# Binder design against a DUF4403 family protein

The target is a DUF4403 family protein from Roseobacteraceae.

Target sequence: MAELKESITLRRGRAMAPFEVAEPQAGVLKLGGALKTAMGAELRARLIPRKGLTRIAARIDKTAPPGRHTATLVTEDGEYPVTVDVPVREKLRISPGSISITGRPGTRVTAQFTLSNRGNVALPVPNGGVGGLFASDGVAGAFSAAYASDAEAPLEVFGEFIQGLRRSYLGLMRLKFTSKDKGNLSPGQSRALSGEFAIPAPLNDATQLGAGRKFHTTIAMPHLRLVARLTLSAPK

Starting minibinder: MDENFDELRKLAKEFSSSDEEEKIKIIRKMFGTIFGLDPNSPEIFAAVNSLLFDPTPDQIMEQFKKFFE

The two are predicted to dock like this:
């Protein structure tokens, strides 16, 4: 068995090892423990000579359990003890990641989502989140309107800008998720969620609320974001 | 309105010597003054958080400073 002065650690399936192979060749990575359970007993590796060193490459599943795993690299010339270092990946994905809803201020709208765990550790399912609803032209529109007004004095232009900001902000949108299944979402699993959007009553009387008026927000939650676009509907 | 203007001018002066966390708190105070709400209210937190990346706190303050020259 070839002994090395330094241990070999594969990070994301890659390492540069202090041994030499004559030609590009295949090796076998014998896996143990949790990594064996996740990916099987053996994994092919490519060994590519690099002047005095060898580049090792193997494909590690992105949902493979995190941690430092012992393994054995088998080559034509011998076996080398290696460590496979799999970092923690905390990643959720929601589908759709962007949604358009239509409704009146003070009402609720429900939509369906699929939440997926794209990481390698179990994660809690978020209960929901909040976002501030701004008109599509936003703060930039308030600046433009202020300087396009017939106001001349700096204090009057400032007043126009403040009114523009007040007109552009509808209020706090609240999102609440519910699901039939409870508990953390395991790596690689998906879960159906029902999302209820509470469209705020107007924060102040300056907000323009005409049918067709458009607002948007990003609702940030642990490990995921959801873009929501709101179009105001006509009153009945 | 003159009271709101003076308050916003004061906050703009504090902004330039503030670290990142204090800059965000100052922007919340500015929006609280603008909307007549507690800077720590959920409505102001949500408003500021939705603007943190476009426009940024520095960009917002740059526009406000034009009114105080």
């Amino acid at each position: 068995m070839a002994e090395l002065k330094e241990s070999i650690t594969l990070r994301r399936g890659r390492a540069m090892a202090p041994f030499e192979v004559a030609e590009p060749q295949a090796g076998v990575l014998k896996l143990g423990g949790a990594l064996k359970t996740a990916m099987g007993a053996e994994l092919r590796a490519r060994l590519i000579p690099r002047k005095g060193l060898t580049r090792i490459a193997a494909r590690i599943d992105k949902t493979a359990p995190p941690g430092r795993h012992t393994a054995t690299l088998v080559t034509e010339d011998g076996e080398y003890p290696v460590t496979v270092d799999v970092p923690v990946r905390e990643k959720l994905r929601i589908s759709p990641g962007s949604i358009s809803i239509t409704g009146r201020p003070g009402t609720r709208v429900t939509a369906q989502f699929t939440l997926s765990n794209r990481g390698n550790v179990a994660l809690p399912v978020p209960n929901g989140g909040v976002g501030g609803l701004f008109a599509s032209d936003g703060v930039a529109g308030a600046f433009s309107a202020a300087y396009a007004s017939d106001a001349e004095a700096p204090l009057e232009v400032f007043g126009e800008f403040i009114q523009g900001l007040r007109r552009s902000y509808l209020g706090l949108m609240r999102l609440k998720f519910t699901s039939k299944d409870k508990g953390n979402l395991s790596p690689g699993q998906s879960r159906a969620l029902s999302g209820e959007f509470a469209i705020p009553a107007p924060l102040n009387d300056a907000t323009q609320l005409g049918a067709g008026r458009k607002f948007h927000t990003t609702i940030a939650m642990p490990h995921l974001r959801l873009v929501a676009r709101l179009t105001l509907s006509a009153p009945k | 309105m003159d009271e709101n203007f003076d308050e916003l001018r004061k906050l703009a002066k504090e902004f330039s010597s503030s670290d990142e966390e204090e800059k965000i708190k100052i922007i919340r105070k500015m929006f609280g003054t603008i909307f007549g709400l507690d800077p720590n209210s959920p409505e102001i937190f949500a408003a500021v958080n939705s603007l943190l990346f476009d426009p940024t706190p520095d960009q917002i303050m740059e526009q406000f400073k034009k009114f105080f020259e």

All structures and binding outcomes here are computed predictions, not laboratory measurements.

## K66H

What does histidine do in place of the binder's Lys66, in helix 4? Predicted affinity falls, so the starting design remains the template, the best design so far. The replacement shortens the side chain and removes most of its positive charge. Neither binder can be placed reliably on the target, so no contact explains the loss.

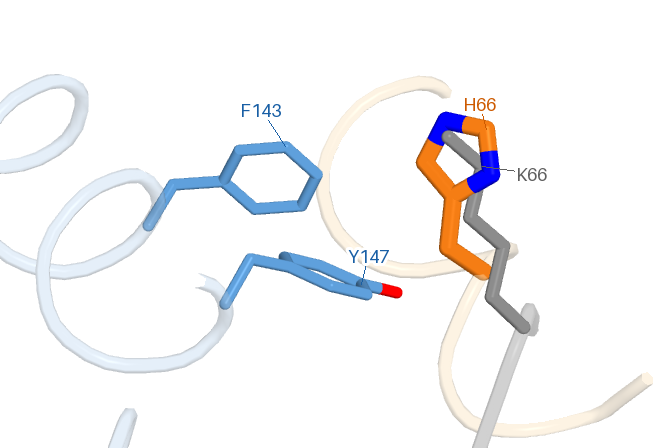
K66H, with the old side chain in gray, the new one in orange, and target Phe143 and Tyr147 in blue. Only one of the repeated predictions is pictured each time, with dashes for its possible hydrogen bonds; a bond that most other predictions lack is treated as absent in the text.

## F35L/S50R/L51Q/F64W

How does the binder fare with long polar residues in helix 3, leucine in helix 2 and tryptophan in helix 4? This candidate ranks worse than the template. Charge and bulk change together, and no dependable binding geometry shows which matters.

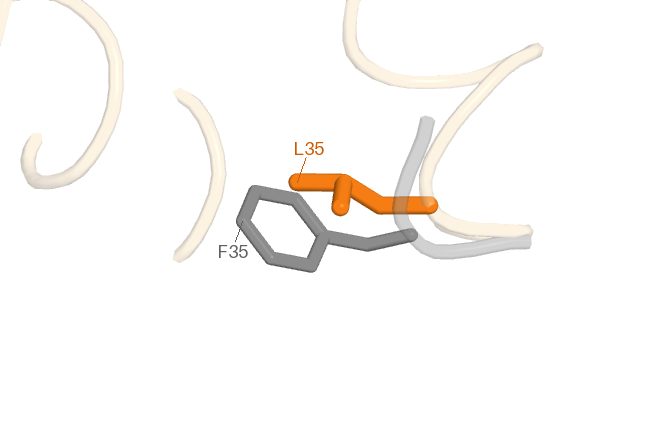
F35L, with the old binder laid onto the new pose and no target residue close enough to draw.

## E43L/L51F/F64L/F67Y

What if helix 3 loses an acid and gains a ring, while helix 4 loses a ring and gains a hydroxyl? The combination is predicted to destabilize the complex. Although helix 3 becomes more hydrophobic, the binder's position stays uncertain.

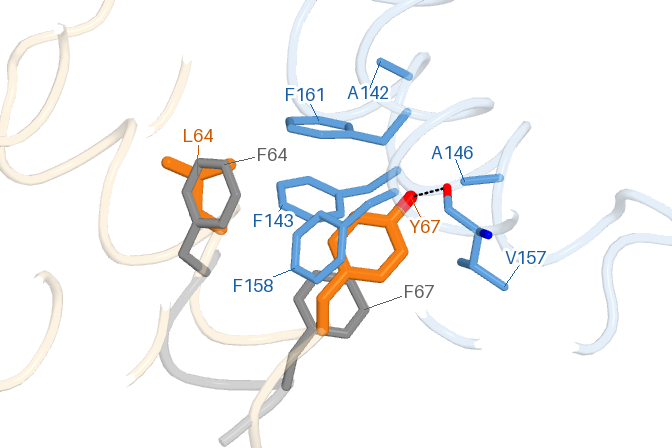
F67Y and F64L near target Phe143, Phe158 and Phe161, with the old binder laid onto the new pose.

## S50N/L51V/Q63I/F67I

What comes of asparagine at binder position 50 plus β-branched residues at 51, 63 and 67? The candidate underperforms in silico. Side chains that branch next to the backbone tend to suit helices poorly, a possible cost in helices 3 and 4.

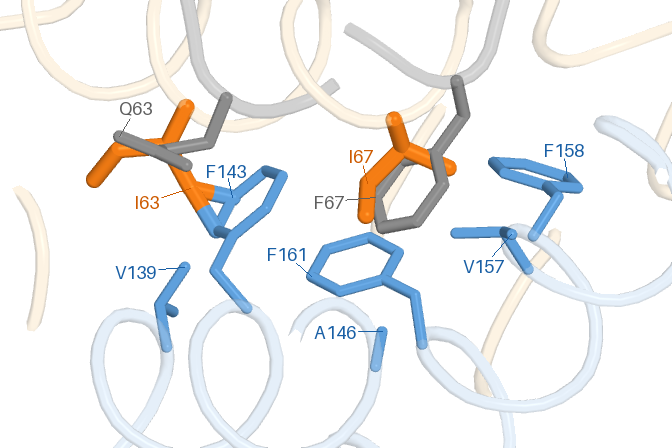
F67I and Q63I near target Val139, Phe143 and Phe161, with the old binder overlaid on the new pose.

## A46V

Does the binder's helix 3 do better with alanine or valine at position 46? Valine ranks worse, and the template keeps Ala46. The replacement adds two methyl groups, but there is no trustworthy model of what they touch.

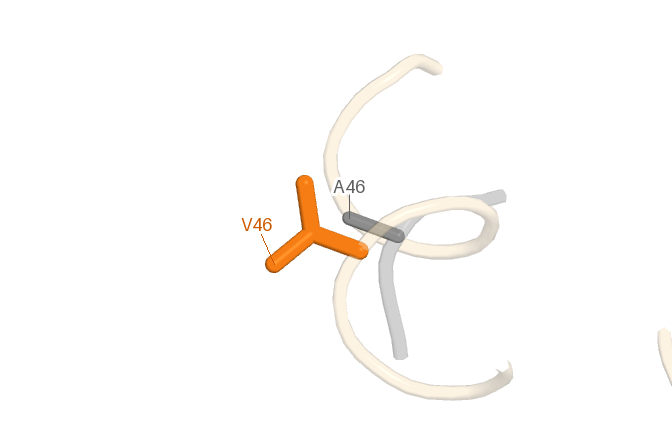
A46V, with the old binder overlaid on the new pose and no target residue within drawing range.

## E21S/I34L/P39S/F64L

What happens when serines replace the binder's Glu21 in helix 2 and Pro39 in a loop, and leucines replace Ile34 and Phe64? Predicted affinity drops. Losing proline may loosen the loop, and losing a ring may weaken packing, but these effects cannot be separated.

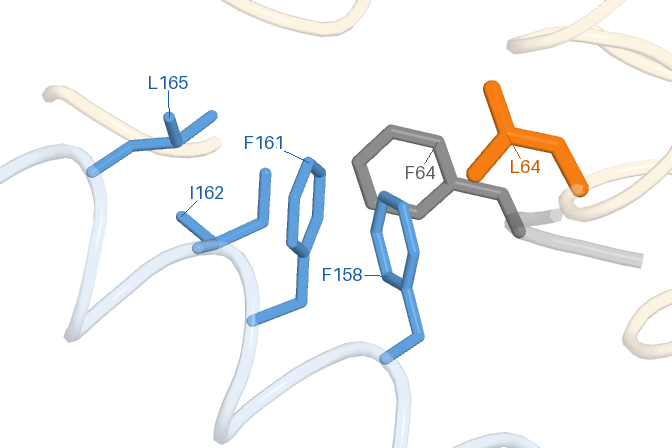
F64L beside target Phe158, Phe161, Ile162 and Leu165.

## E43W/A47L/L51W/F67I

How does a bulkier, more hydrophobic helix 3 perform alongside isoleucine at binder position 67? It underperforms the template in silico. Two tryptophans offer ample surface to bury, yet no well-defined interface emerges.

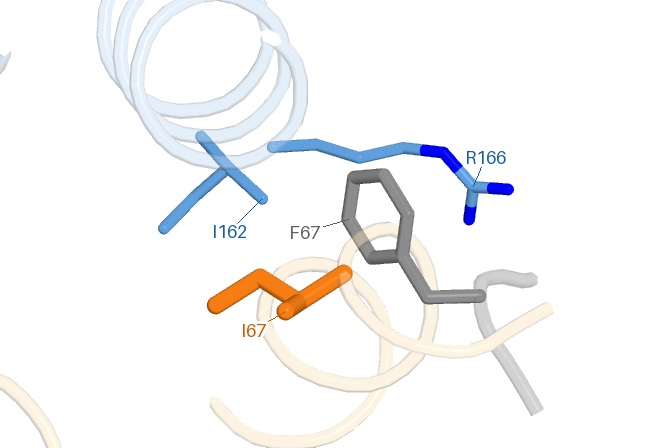
F67I near target Ile162 and Arg166, with the old binder laid onto the new pose.

## F67I

What does isoleucine at binder position 67 do alone? It is predicted to destabilize the complex. This isolated change suggests that the size or flat ring of Phe67 is useful in helix 4, though its partners cannot be assigned in either model.

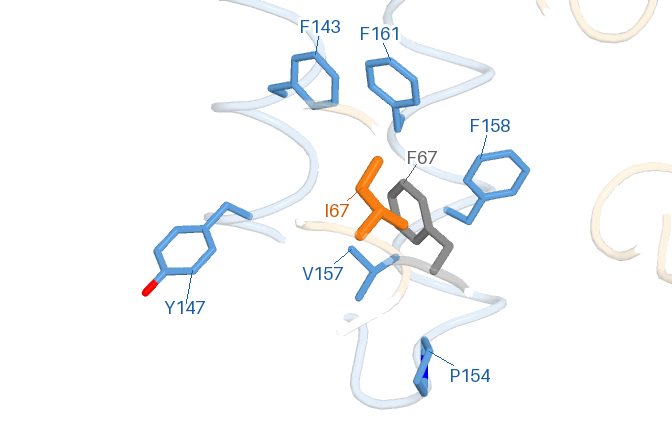
F67I among target Phe143, Tyr147, Val157, Phe158 and Phe161.

## L8M

What if methionine replaces Leu8 in the binder's helix 1? The candidate ranks worse. A branched hydrophobic side chain becomes a longer, more flexible one, and the docking is too uncertain to explain the result.

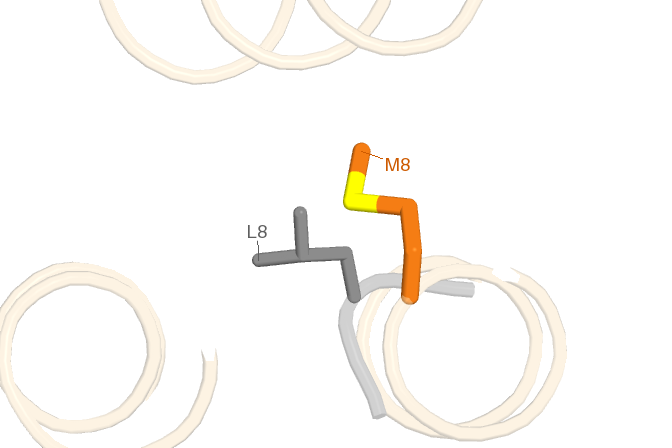
L8M, with the old binder superimposed on the new pose and no target residue near enough to show.

## E22S/F35L/N49E/F67L

How does the binder respond when helix 2 loses an acid, helix 3 gains one, and Phe35 and Phe67 become leucines? Its predicted affinity falls. Removing the Phe67 ring may contribute, as F67I suggests, but there are no reliable contacts to confirm this.

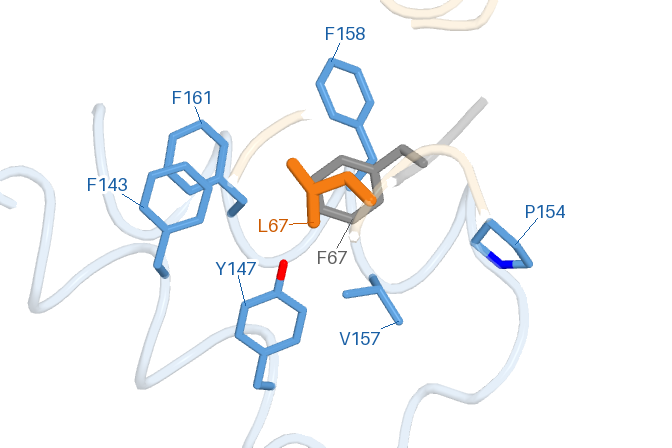
F67L among target Phe143, Tyr147, Val157, Phe158 and Phe161.

## D2I/F35K/E43I/Q63F

What follows from making the binder's polar positions 2, 43 and 63 hydrophobic while putting lysine at 35? The candidate ranks worse, leaving the starting design as the template. The binder becomes less negatively charged and still finds no clear site on the target.

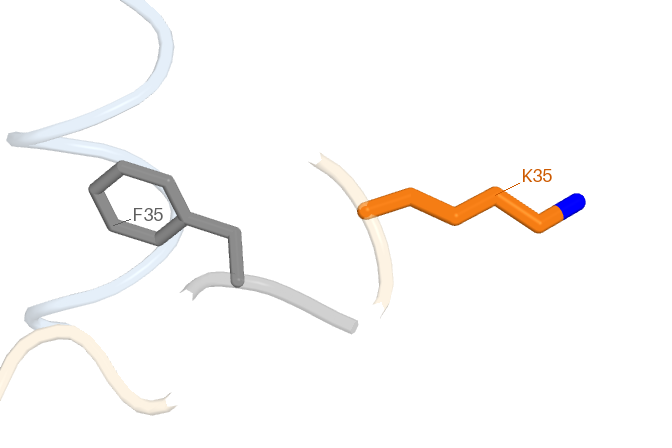
F35K, with the old binder superimposed on the new pose and no target residue close enough to appear.

## N4E/F35L/F45R/P55I

What about glutamate in helix 1, leucine in helix 2, arginine in helix 3 and isoleucine in place of a loop proline? Predicted affinity rises sharply, and all four replacements enter the template.

The binder, previously without a settled position, now has a defined interface. Its Glu4 forms a salt bridge with target Arg166, which the neutral Asn4 could not make. Its Leu35 rests against target Arg166 and Tyr169, where a compact hydrophobic group plausibly suits the arginine's carbon chain and the tyrosine's ring.

Binder Arg45 and Ile55 make no persistent contact with the target, though they might affect the binder's shape. No single replacement can take the credit, and F35L also appears in two earlier candidates that rank worse.

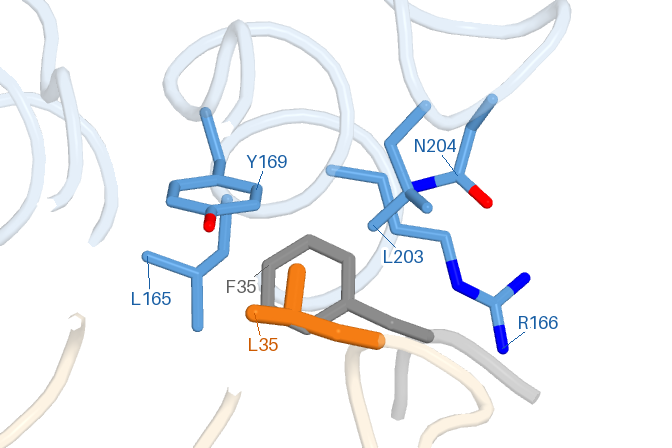
F35L beside target Leu165, Arg166, Tyr169 and Leu203.

## S50N

How does asparagine compare with Ser50 in the template's helix 3? It is predicted to destabilize the complex severely, so serine stays.

Binder Ser50 hydrogen-bonds to target Thr217 and to the backbone of target Gly132 and Thr218, all in strands. With Asn50, the binder can no longer be placed reliably. Asparagine also forms hydrogen bonds, so the likely problem is fit: a small hydroxyl can sit close to the strands, where a longer amide may lack room.

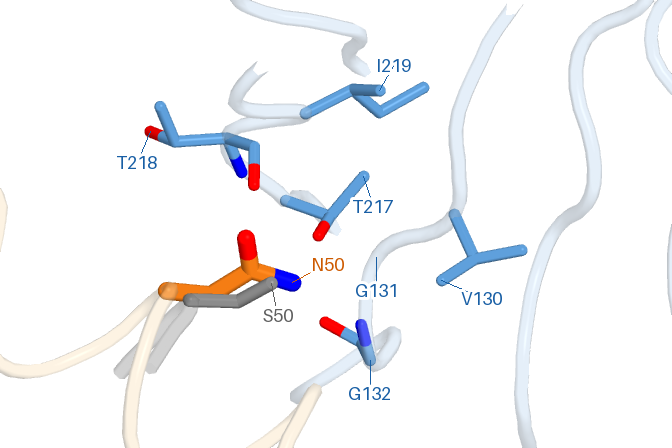
S50N near target Gly132, Thr217 and Thr218, with the variant laid onto the earlier design's pose.

## D2A/F5I/L35I/F64R

What if the binder's Asp2 and Phe5 shrink, Leu35 becomes its isomer and Phe64 becomes arginine? The candidate ranks far worse and is not kept.

In the template, Phe5 lies against target Leu155 and Phe158, Leu35 against target Arg166 and Tyr169, and Phe64 against target Phe143 and Phe161. Binder Asp2 only grazes target Leu155. After the replacements, no dependable interface remains. Putting a charge among the target's phenylalanines is a plausible cause, but the lost ring at 5 or the altered branching at 35 could also matter.

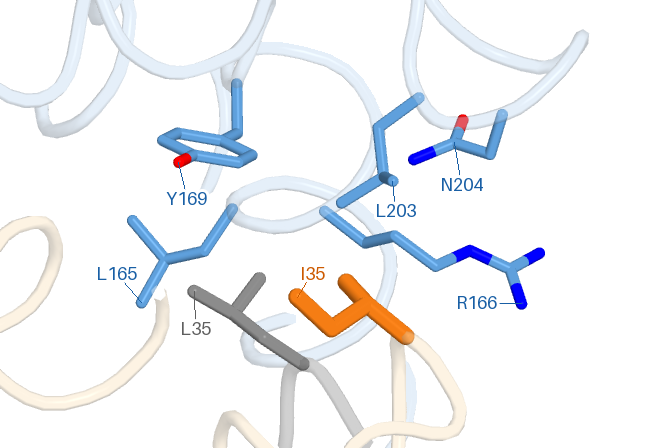
L35I beside target Leu165, Arg166, Tyr169 and Leu203.

## A46V with N4E/F35L/F45R/P55I

What does valine at binder position 46 do in the present template? The candidate outperforms the template in silico, and Val46 is carried forward.

Ala46 only brushes target Val130, Gly132 and Leu172, whereas Val46 nestles against target Val130, Gly131 and Leu172. Its extra methyl groups appear to fill space over this glycine-containing strand.

Contacts shift elsewhere too. Binder Ser50 gains packing with target Gly132 but loses its hydrogen bond to the backbone of target Thr218. Binder Gln63 and Phe64 now reach target Val139 and Leu165, respectively, while binder Phe31 lets go of both.

The same replacement ranks worse in the starting design, which suggests that valine helps only once helix 3 is seated against the strands.

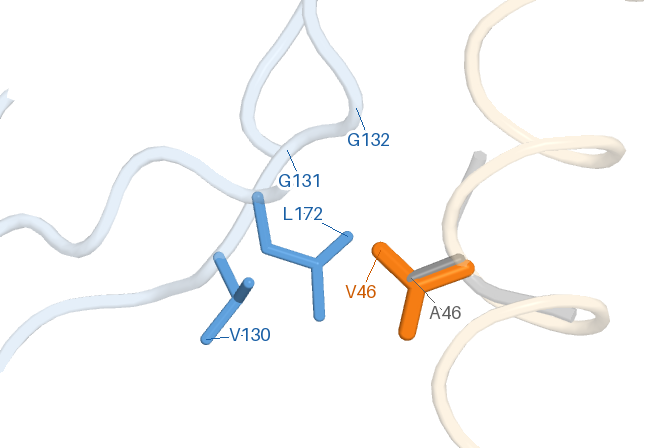
A46V beside target Val130, Gly131, Gly132 and Leu172.

## N4E/F35L/F45R/A46V/P55I

The best design overall carries these five replacements. It ranks far better than the start, and its interface is predicted with confidence.

Final sequence: MDEEFDELRKLAKEFSSSDEEEKIKIIRKMFGTILGLDPNSPEIRVAVNSLLFDITPDQIMEQFKKFFE

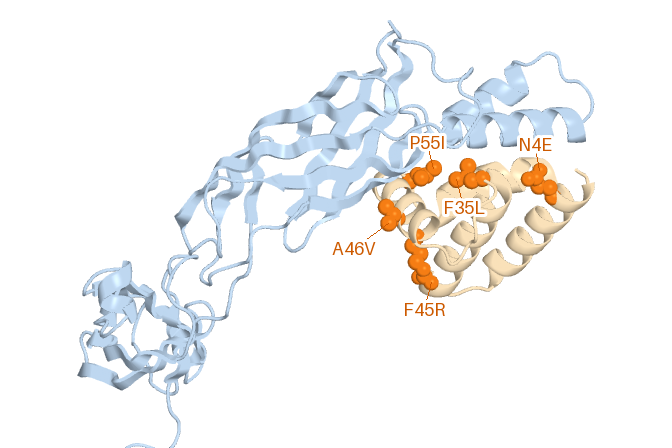
The final complex, with the target in pale blue, the binder in pale orange and side chains that differ from the start as orange spheres.

## What this target wants from a binder

Against the target's helices, the predictions favor aromatic and other hydrophobic side chains. Binder Phe5, Leu8 and Phe68 gather around target Phe158, while binder Ile34 and Phe64 share target Leu165. Binder Phe67 reaches target Phe143, Tyr147, Val157, Phe158 and Phe161. Near target Arg166, the favored design pairs an acid at position 4 with leucine at 35, although neither is tested alone.

Against the target's strands, the predictions favor a small hydroxyl at binder position 50 and, once the binder is seated, valine at 46. Binder Ala47 and Leu51 cover target Phe134, and binder Phe53 lies over target Thr218, Ala220 and Arg225. The binder's Glu43 and Asp54 add hydrogen bonds to target Tyr169 and His216, respectively.

The predictions argue against enlarging binder Ser50 to asparagine. More tentatively, since the evidence comes from combined replacements or uncertain complexes, they also disfavor removing the binder's rings at 5, 64 and 67 or bringing a charge into the target's aromatic patch.